Scientist: The site on this DinB-like domain-containing protein from Deinococcus poses a mixed chemical problem: helices studded with polar and small hydrophobic side chains, beside an acidic loop. How does an antibody Fv satisfy both?

The target is: MSEQERIVATALAQQLHTVVFEEDWFKGLLLHVQDVSAEHASRSNPGGTSSAAGQVGHVLYWLRLGQRWLKGEDVEGDQNDSFTTTHVNGAQWQALQAELQAEVESFQQAVVAIQDWDSRKLNTVLNQLTHLAYHAGSIIQILKATA

The starting design is: VH: EVQLQESGPSLVKPSQTLSLTCSVTGDSVTRNVWSWIRKFPGNKLEYMGYIFRSGTARYHPSLKSRISITRDTSKNQYYLQLNSVTTEDTATYYCARKDGDYWGQGTSVTVSS VL: DIVLTQSPATLSVTPGDSVSLSCRASQSVHVALHWYQQKSHESPRLLIKYAELRMSGIPSRFSGSGSGTDFTLSINSVETEDFGMYFCQQSRFRLYTFGGGTKLEIK

Folding the sequences together gives this model.
Amino acid sequence: MSEQERIVATALAQQLHTVVFEEDWFKGLLLHVQDVSAEHASRSNPGGTSSAAGQVGHVLYWLRLGQRWLKGEDVEGDQNDSFTTTHVNGAQWQALQAELQAEVESFQQAVVAIQDWDSRKLNTVLNQLTHLAYHAGSIIQILKATA
Amino acid sequence: EVQLQESGPSLVKPSQTLSLTCSVTGDSVTRNVWSWIRKFPGNKLEYMGYIFRSGTARYHPSLKSRISITRDTSKNQYYLQLNSVTTEDTATYYCARKDGDYWGQGTSVTVSS
Amino acid sequence: DIVLTQSPATLSVTPGDSVSLSCRASQSVHVALHWYQQKSHESPRLLIKYAELRMSGIPSRFSGSGSGTDFTLSINSVETEDFGMYFCQQSRFRLYTFGGGTKLEIK
């Protein structure tokens, strides 16, 4: 592993943590939802098809596939399968947040473990970072619209 | 070429407020996250808190009632205020970029009558 | 609060020896565990981020391993400039904490 690859891996692992758990350029995804009730997280926005809980389930689904793609598995996702979560009770809401946290941390571990970086691996990680940030923005707007 | 430099008193009396300044060059206090860390006699390191790019700060819960971290963007500096100090606050104080890659040289502070 | 326990507290070695320093977390920190060196009268120096990612300018004799609760910093063939304090630090939980340190000293 080259020095440049270590710099890239360090930055990506840090950014995966930051985009979900920290306040940096913006407030991380799980920080927006940590004080939201399960009832509020289950409300759909006007004109939309998803809730904050649905958005978290969607991100979790694609992050799990992203880790498999990072390992080189040839699997396809299904957008309909990514939006199966619509309503959550209190226990389900806490579990969903814990699952996303665990999956982000597992993805960080996978990034740290990469020895031979190539464009496929880098694009996989960058796409997940982009997707996490995009849906953090969606979650913020859903929570505002359903307050 | 990022450089951090702590400045402030080396001796503070019990019950007073400790005030320290970190001067930053080669980077911007508004474009990164900055921290204060202290090292006690006996080599124990403690993370005191940090100031985010937004200007909000987060503090270690053990210090929350008496700590303040602020900044001045025009001077490119950020500050530590620690109220109601005791001899247990005697330590070397460091400013550092939150990622841990750049540290000041440290400033020794003794709390004594 | 996440407690990081470093062992041994002191490790006495001869230059050329290979050594391992341990850091154990009271709860899993996954890979969010970092290693610092602090020599006498110097600021801490970041060696390893995310358990195993060596920082630029750090000699290849330093390596890190582990995940979850058990982490190791290894120094292959200790050099005279390596003596000093070594600290681990976790960043998984918002209460960032340091271990108590391991002093690496000449035998």
């Amino acid at each position: 592993m080259s020095e440049q690859e270590r710099i890239v891996a360090t930055a990506l692992a840090q950014q995966l943590h930051t985009v979900v758990f920290e306040e940096d350029w913006f407030k991380g995804l799980l920080l927006h939802v940590q004080d939201v009730s399960a009832e509020h997280a289950s409300r759909s926005n006007p004109g939309g098809t998803s809730s904050a809980a649905g958005q978290v389930g969607h991100v979790l689904y694609w992050l799990r596939l992203g880790q498999r793609w990072l390992k080189g598995e040839d699997v396809e996702g299904d957008q309909n399968d990514s939006f199966t979560t619509t309503h959550v009770n209190g226990a389900q809401w806490q579990a969903l947040q814990a699952e996303l946290q665990a999956e982000v941390e597992s993805f960080q571990q996978a990034v740290v473990a990469i020895q031979d970086w190539d464009s496929r691996k880098l694009n996989t990680v960058l796409n997940q970072l982009t997707h996490l940030a995009y849906h953090a923005g969606s979650i913020i707007q859903i929570l505002k619209a359903t307050a | 070429e990022v450089q951090l430099q702590e400045s402030g008193p080396s001796l503070v009396k019990p019950s007073q407020t400790l005030s320290l300044t970190c001067s930053v060059t080669g980077d911007s206090v508004t474009r990164n996250v900055w921290s204060w860390i202290r090292k006690f006699p006996g080599n124990k390191l403690e993370y005191m808190g940090y100031i985010f790019r937004s200007g909000t700060a987060r503090y270690h819960p053990s210090l929350k009632s008496r700590i303040s971290i602020t900044r001045d963007t025009s001077k490119n500096q950020y500050y530590l205020q620690l109220n109601s100090v005791t001899t247990e606050d005697t330590a070397t104080y460091y400013c550092a970029r939150k990622d841990g890659d750049y540290w000041g040289q440290g400033t020794s502070v003794t709390v004594s009558s | 609060d996440i407690v990081l326990t470093q062992s041994p507290a002191t490790l006495s070695v001869t230059p050329g020896d290979s050594v391992s320093l341990s850091c154990r977390a009271s709860q899993s920190v996954h890979v969010a565990l970092h290693w610092y060196q602090q020599k006498s009268h110097e600021s801490p120096r970041l060696l390893i981020k995310y358990a195993e990612l060596r920082m630029s300018g750090i000699p290849s004799r330093f390596s890190g391993s582990g995940s979850g609760t058990d982490f190791t910093l290894s120094i292959n063939s200790v050099e005279t400039e390596d003596f000093g304090m070594y600290f681990c630090q976790q960043s998984r939980f918002r209460l960032y904490t340091f271990g108590g340190g391991t002093k690496l000293e000449i035998k």

Colleague: Every structure and outcome here is a computer prediction, with nothing measured. Numbering runs sequentially along each chain. HC and LC mark the binder's heavy and light chains; unmarked residues are the target's.

Scientist: The first trial pairs LC L53Y and R54K in CDR-L2. LC Leu53 rests on Ala9, Thr10 and Val112, while LC Arg54 lies against Arg6, hydrogen bonding through its backbone. Do these replacements impair binding?

Colleague: Yes, predicted binding is severely impaired. No reliable pose emerges. Tyrosine may fit that small patch poorly, but either replacement could be responsible.

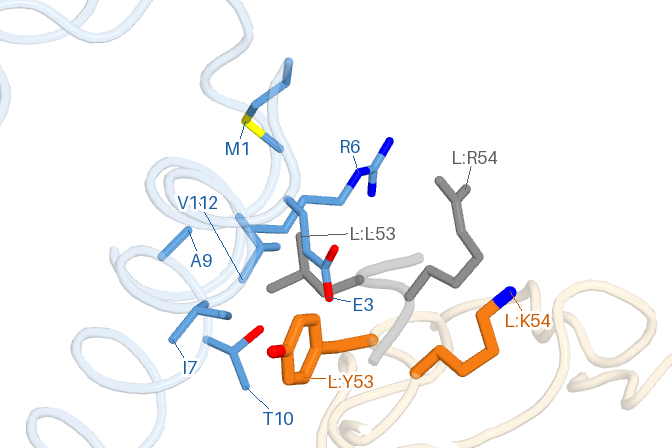
LC L53Y and R54K near Arg6, Ala9, Thr10 and Val112, with old side chains gray, new ones orange and target residues blue. Here and below, any dashes link polar atoms that lie close in one sampled model; the text goes by what most predictions agree on, which may be fewer bonds.

Scientist: LC Val31 in CDR-L1 touches Gln109. What would you anticipate from LC V31Y with R54N?

Colleague: A steep predicted decline, again without a trustworthy pose. Both trials remove LC Arg54, so it may matter despite facing a like charge, though both also introduce a bulky ring.

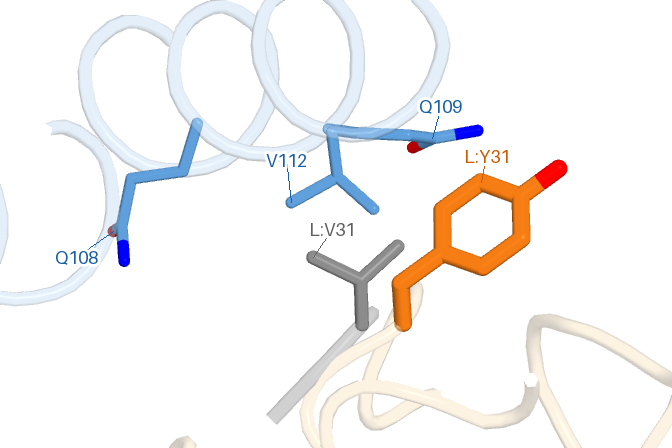
LC V31Y beside Gln108, Gln109 and Val112.

Scientist: HC Lys98 in CDR-H3 grazes Glu22, and framework LC Lys49 contacts Thr10. Does HC K98H with LC K49L favour binding or disfavour it?

Colleague: The model strongly disfavours it and cannot place the binder with confidence. Giving up two positive charges plausibly hurts against an acidic target.

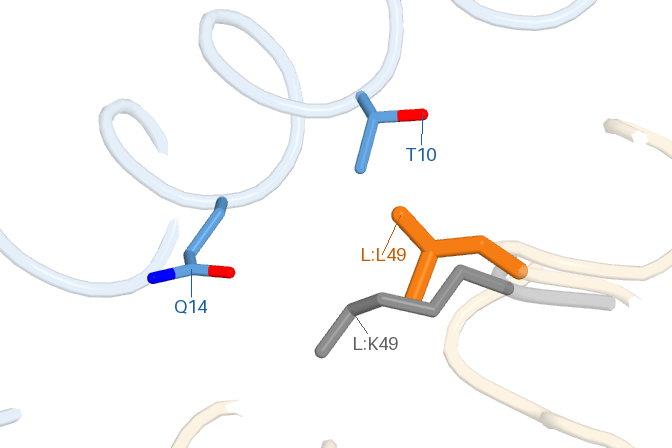
LC K49L near Thr10 and Gln14, laid onto the earlier design's pose.

Scientist: LC Phe93 in CDR-L3 has no lasting target contact. Explain briefly how LC F93G changes binding.

Colleague: It boosts predicted binding and becomes the current lead. The glycine makes no contact either, but HC Lys98 gains a salt bridge to Glu22. Perhaps a more flexible loop lets the binder settle differently.

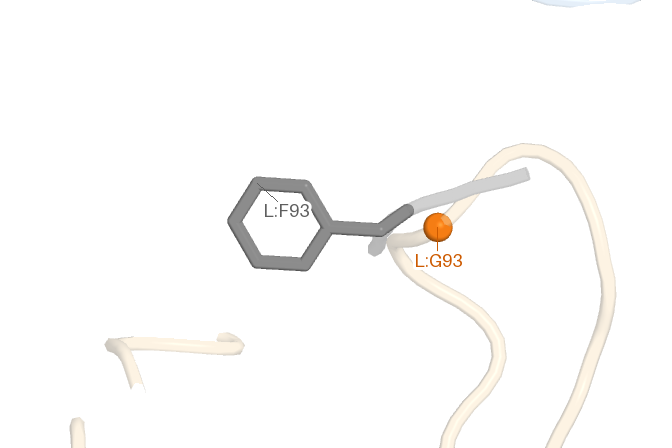
LC F93G, with no target residue close enough to draw.

Scientist: In CDR-L1, LC His30 hydrogen bonds to Glu105 and lies against it, while LC Ala32 has no steady partner. Does LC H30S with A32N impair binding?

Colleague: No, predicted binding improves, and both are kept. LC Ser30 still touches Glu105, LC Asn32 hydrogen bonds to Gln108, and the LC Ser91 backbone gains a bond to His17. The added polar contacts probably help, though the credit cannot be divided.

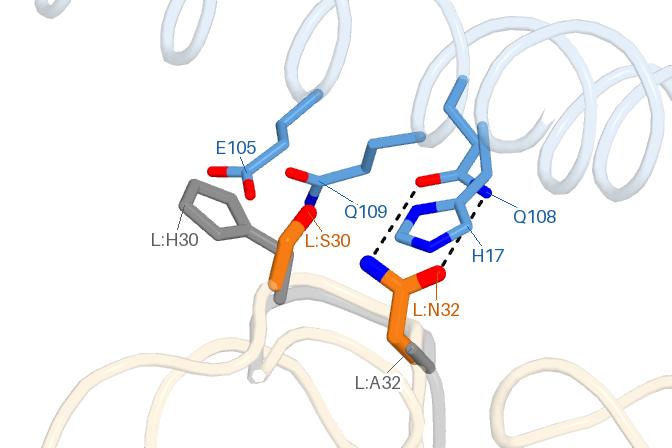
LC H30S and A32N near His17, Glu105 and Gln108.

Scientist: HC Thr56 in CDR-H2 hydrogen bonds to Glu23. What would you anticipate from HC T56G?

Colleague: Essentially no predicted change, so the current lead stands. That bond disappears, but one forms between HC Tyr50 and Glu22, perhaps compensating.

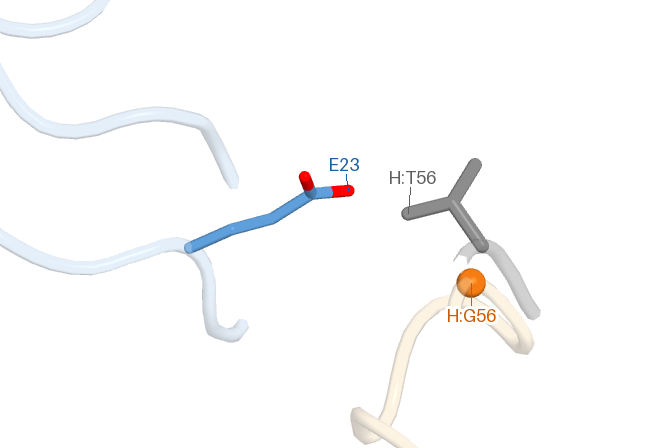
HC T56G beside Glu23.

Scientist: LC Ser91 in CDR-L3 has that backbone bond to His17. Does LC S91A favour binding or disfavour it?

Colleague: Neither, the model suggests, and serine stays. Alanine makes the same bond, which needs no side-chain hydroxyl.

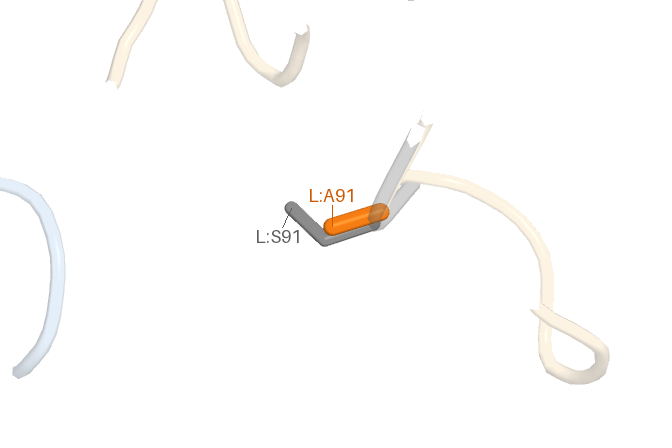
LC S91A, with no target residue near enough to show.

Scientist: LC Val31 now rests on Gln108 and Gln109, and LC Arg94 in CDR-L3 hydrogen bonds to Gln34. How does LC V31S with R94S change binding?

Colleague: It erodes predicted binding badly. LC Ser31 trades packing for a hydrogen bond to Gln109, the Gln34 bond goes, and LC Tyr50 leaves Thr10. Valine's nonpolar surface may be missed, although neither replacement is isolated.

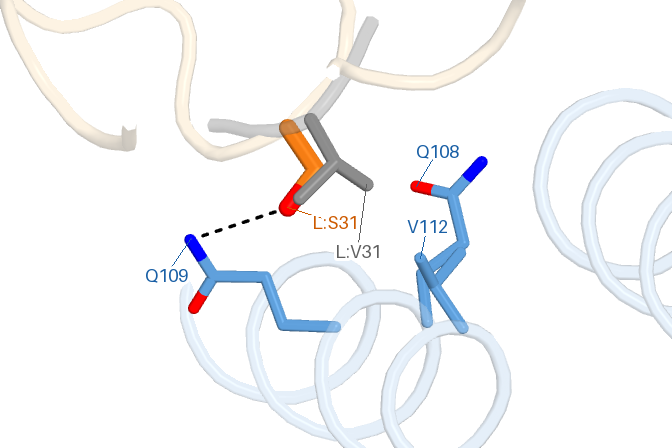
LC V31S near Gln108, Gln109 and Val112.

Scientist: Does LC N32V, replacing the asparagine bonded to Gln108, impair binding?

Colleague: Yes, predicted binding is impaired. Valine leans on His17 instead, and LC Arg92 loses its packing against Glu105. This position seems to need a side chain that can hydrogen bond.

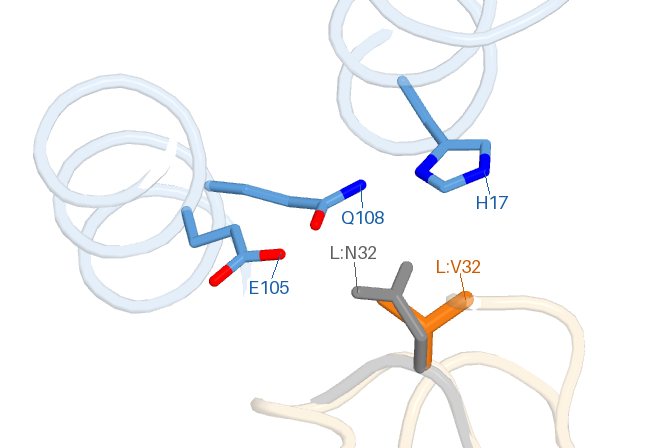
LC N32V among His17, Glu105 and Gln108.

Scientist: HC Val33 in CDR-H1 only brushes Glu23 and Asp24, and LC Arg94 still bonds to Gln34. What would you anticipate from HC V33S with LC R94G?

Colleague: A predicted improvement, making this the current lead. HC Ser33 just reaches Asp24 and the Gln34 bond is lost, so contacts don't explain the gain. That bond looks dispensable, which casts more suspicion on LC V31S earlier.

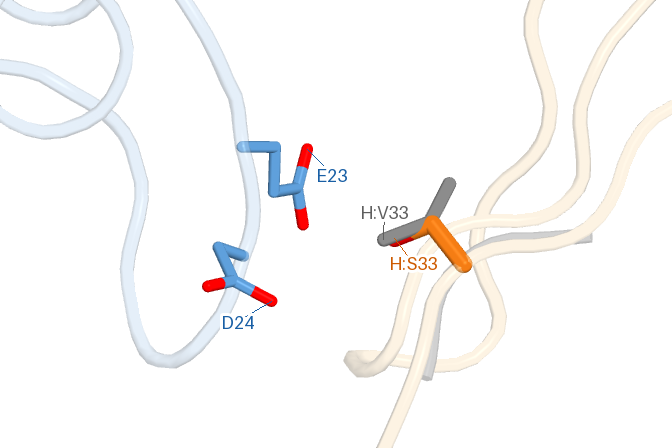
HC V33S beside Glu23 and Asp24.

Scientist: HC Phe52 in CDR-H2 lies against Glu23. Does HC F52A favour binding or disfavour it?

Colleague: The prediction favours it, and it is carried forward. Alanine touches both Glu23 and Asp24. HC Thr56 loses its Glu23 bond, but HC Tyr50 packs against Glu23 and hydrogen bonds to its backbone and to Glu22. Removing the ring probably lets the acidic loop approach polar partners.

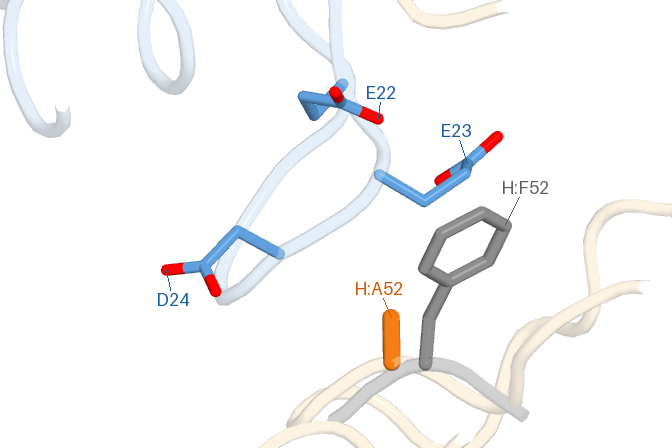
HC F52A near Glu22, Glu23 and Asp24.

Scientist: Back to LC Asn32 and its Gln108 bond: how does LC N32E change binding?

Colleague: It leaves predicted binding as is, so asparagine remains. Glutamate bonds to both Gln108 and His17, while LC Ser30 loses a bond to the Glu105 backbone and LC Ser91 its bond to His17. The gains and losses seem to cancel.

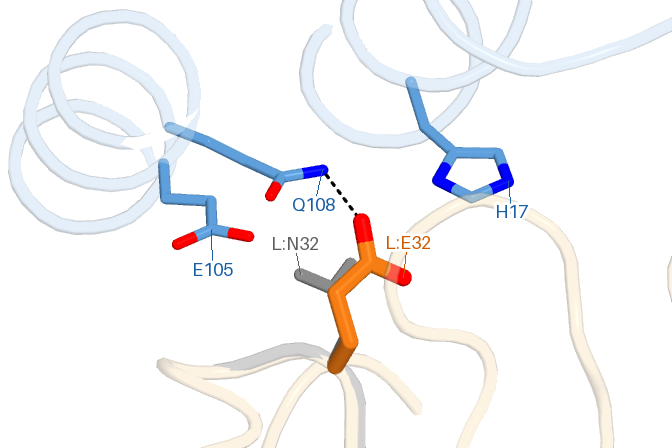
LC N32E among His17, Glu105 and Gln108.

Scientist: HC Tyr50 holds Glu22 and Glu23, while HC Ser54 in CDR-H2 bonds to the Asp24 backbone and touches Trp25. Does HC Y50F with S54T impair binding?

Colleague: Yes, the model expects weaker binding. Phenylalanine makes no steady contact, HC Thr54 bonds to Glu23 instead, and HC Ala52 loses the loop. The missing tyrosine hydroxyl is a plausible cause, but threonine may contribute.

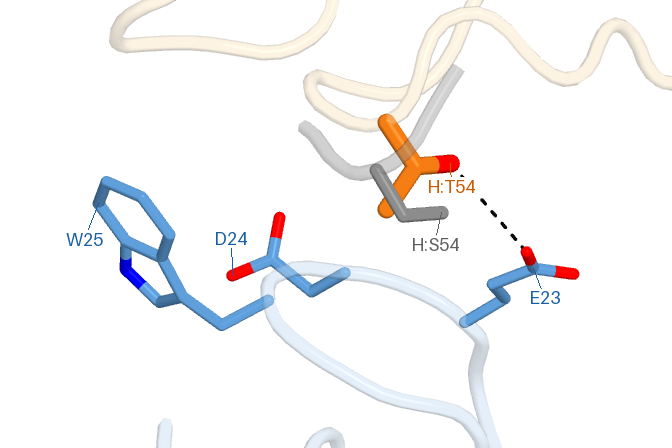
HC S54T beside Glu23, Asp24 and Trp25.

Scientist: LC Glu52 in CDR-L2 rests on Val112, and LC Asn32 bonds to Gln108. What would you anticipate from LC N32H with E52A?

Colleague: A predicted decline. Histidine bonds to Gln108 and His17, much as glutamate does, but alanine hardly reaches Val112, and LC Tyr50 loses it too. Uncovering that hydrophobic residue may be the cost, though histidine isn't tested alone.

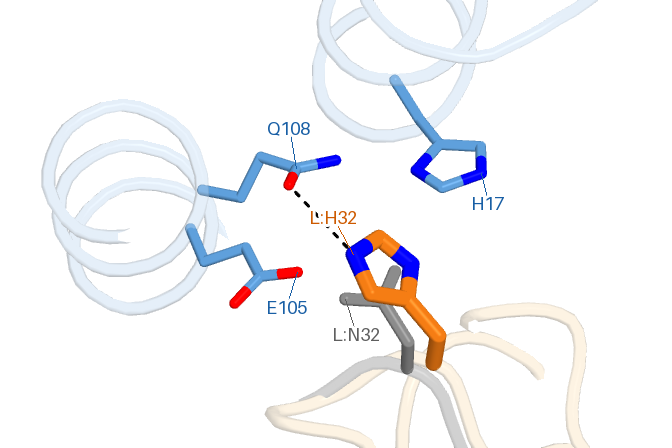
LC N32H near His17, Glu105 and Gln108.

Scientist: LC Leu53 now covers Met1, Ala9, Thr10 and Val112, and LC Arg92 in CDR-L3 forms a salt bridge with Glu105. Does LC L53V with R92N favour binding or disfavour it?

Colleague: The prediction disfavours it heavily. Valine touches only Arg6 and Val112, and asparagine offers Glu105 a neutral hydrogen bond. HC Arg58 also lets go of Phe21 and Leu31. Reduced packing and the lost charge pair could both matter.

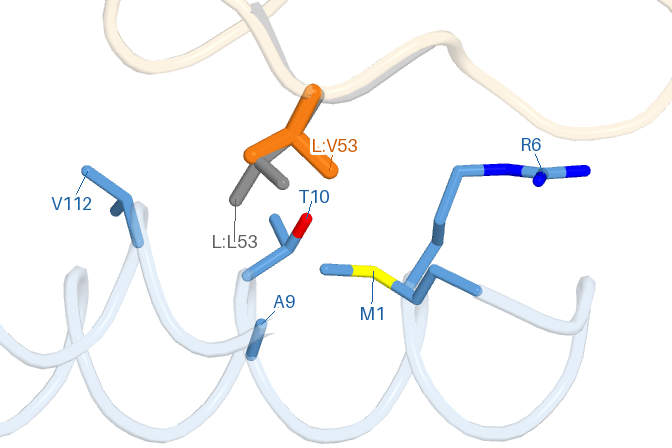
LC L53V near Met1, Arg6, Ala9, Thr10 and Val112.

Scientist: LC Ser91 still bonds to His17 through its backbone. How does LC S91G change binding?

Colleague: Predicted binding holds level, and the current lead stays. As with alanine, the bond survives, so the backbone apparently does the work.

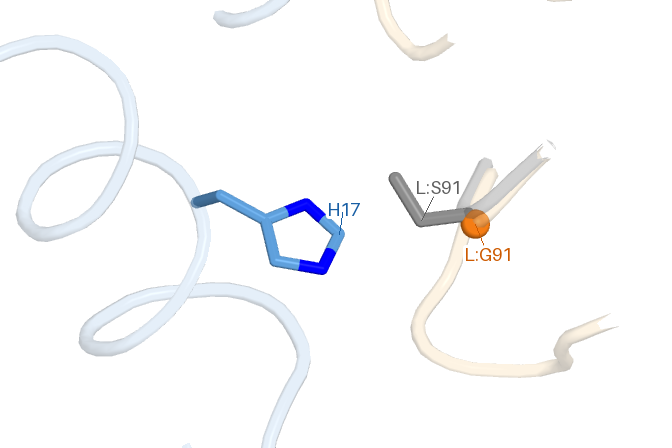
LC S91G beside His17.

Scientist: HC Ser54 contacts Asp24 and Trp25, and LC Ser56 in CDR-L2 hydrogen bonds to Glu3. Does HC S54H with LC S56K impair binding?

Colleague: No, predicted binding is left intact, and neither is adopted. Histidine keeps those contacts and adds Glu23 and Phe26, while lysine merely lies against Glu3, without a salt bridge. The effects may offset, or both may be small.

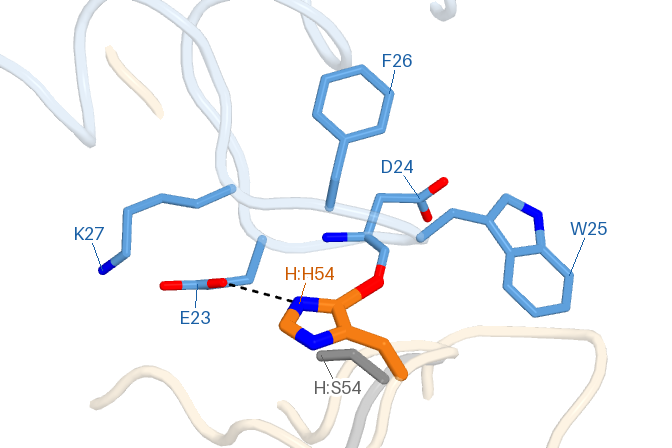
HC S54H along Glu23, Asp24, Trp25 and Phe26.

Scientist: Which design comes out best?

Colleague: The one carrying HC V33S and F52A with LC H30S, A32N, F93G and R94G. Its modelled interface is confident, and its predicted binding far exceeds the start's.

Its sequence is: VH: EVQLQESGPSLVKPSQTLSLTCSVTGDSVTRNSWSWIRKFPGNKLEYMGYIARSGTARYHPSLKSRISITRDTSKNQYYLQLNSVTTEDTATYYCARKDGDYWGQGTSVTVSS VL: DIVLTQSPATLSVTPGDSVSLSCRASQSVSVNLHWYQQKSHESPRLLIKYAELRMSGIPSRFSGSGSGTDFTLSINSVETEDFGMYFCQQSRGGLYTFGGGTKLEIK

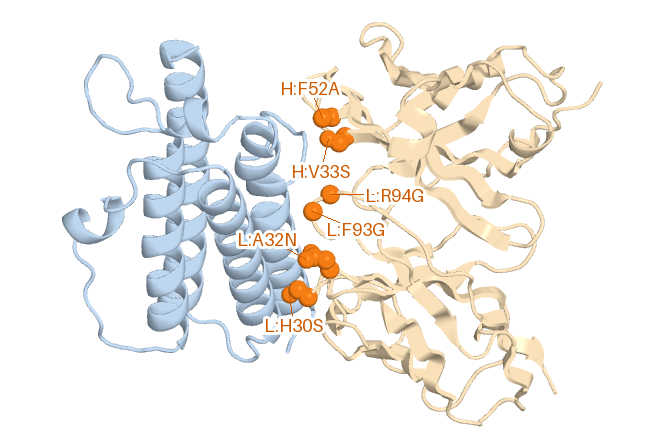
The final complex, target pale blue and binder pale orange, with side chains that differ from the start as orange spheres.

Scientist: So what does this target want?

Colleague: At the acidic loop, the predictions favour positive charges and hydrogen-bond donors: HC Lys98, HC Arg58 and HC Tyr50 for Glu22, and HC Arg53 for Asp24, with a small residue at HC 52 leaving room.

Along the helices, they favour moderate nonpolar packing, with LC Leu53 over Ala9, Thr10 and Val112 and LC Val31 against Gln108 and Gln109. Polar partners complete that face: asparagine or glutamate at LC 32 for Gln108, and LC Arg92 for Glu105. Glycine suits LC 93, and LC 91 accepts any of the small residues tried.

They argue against phenylalanine at HC 52 and valine at LC 32. On the less certain evidence of paired replacements, they also discourage resizing LC Val31 or LC Leu53, uncovering Val112, removing the HC Tyr50 hydroxyl, or replacing HC Lys98, LC Lys49, LC Arg54 or LC Arg92.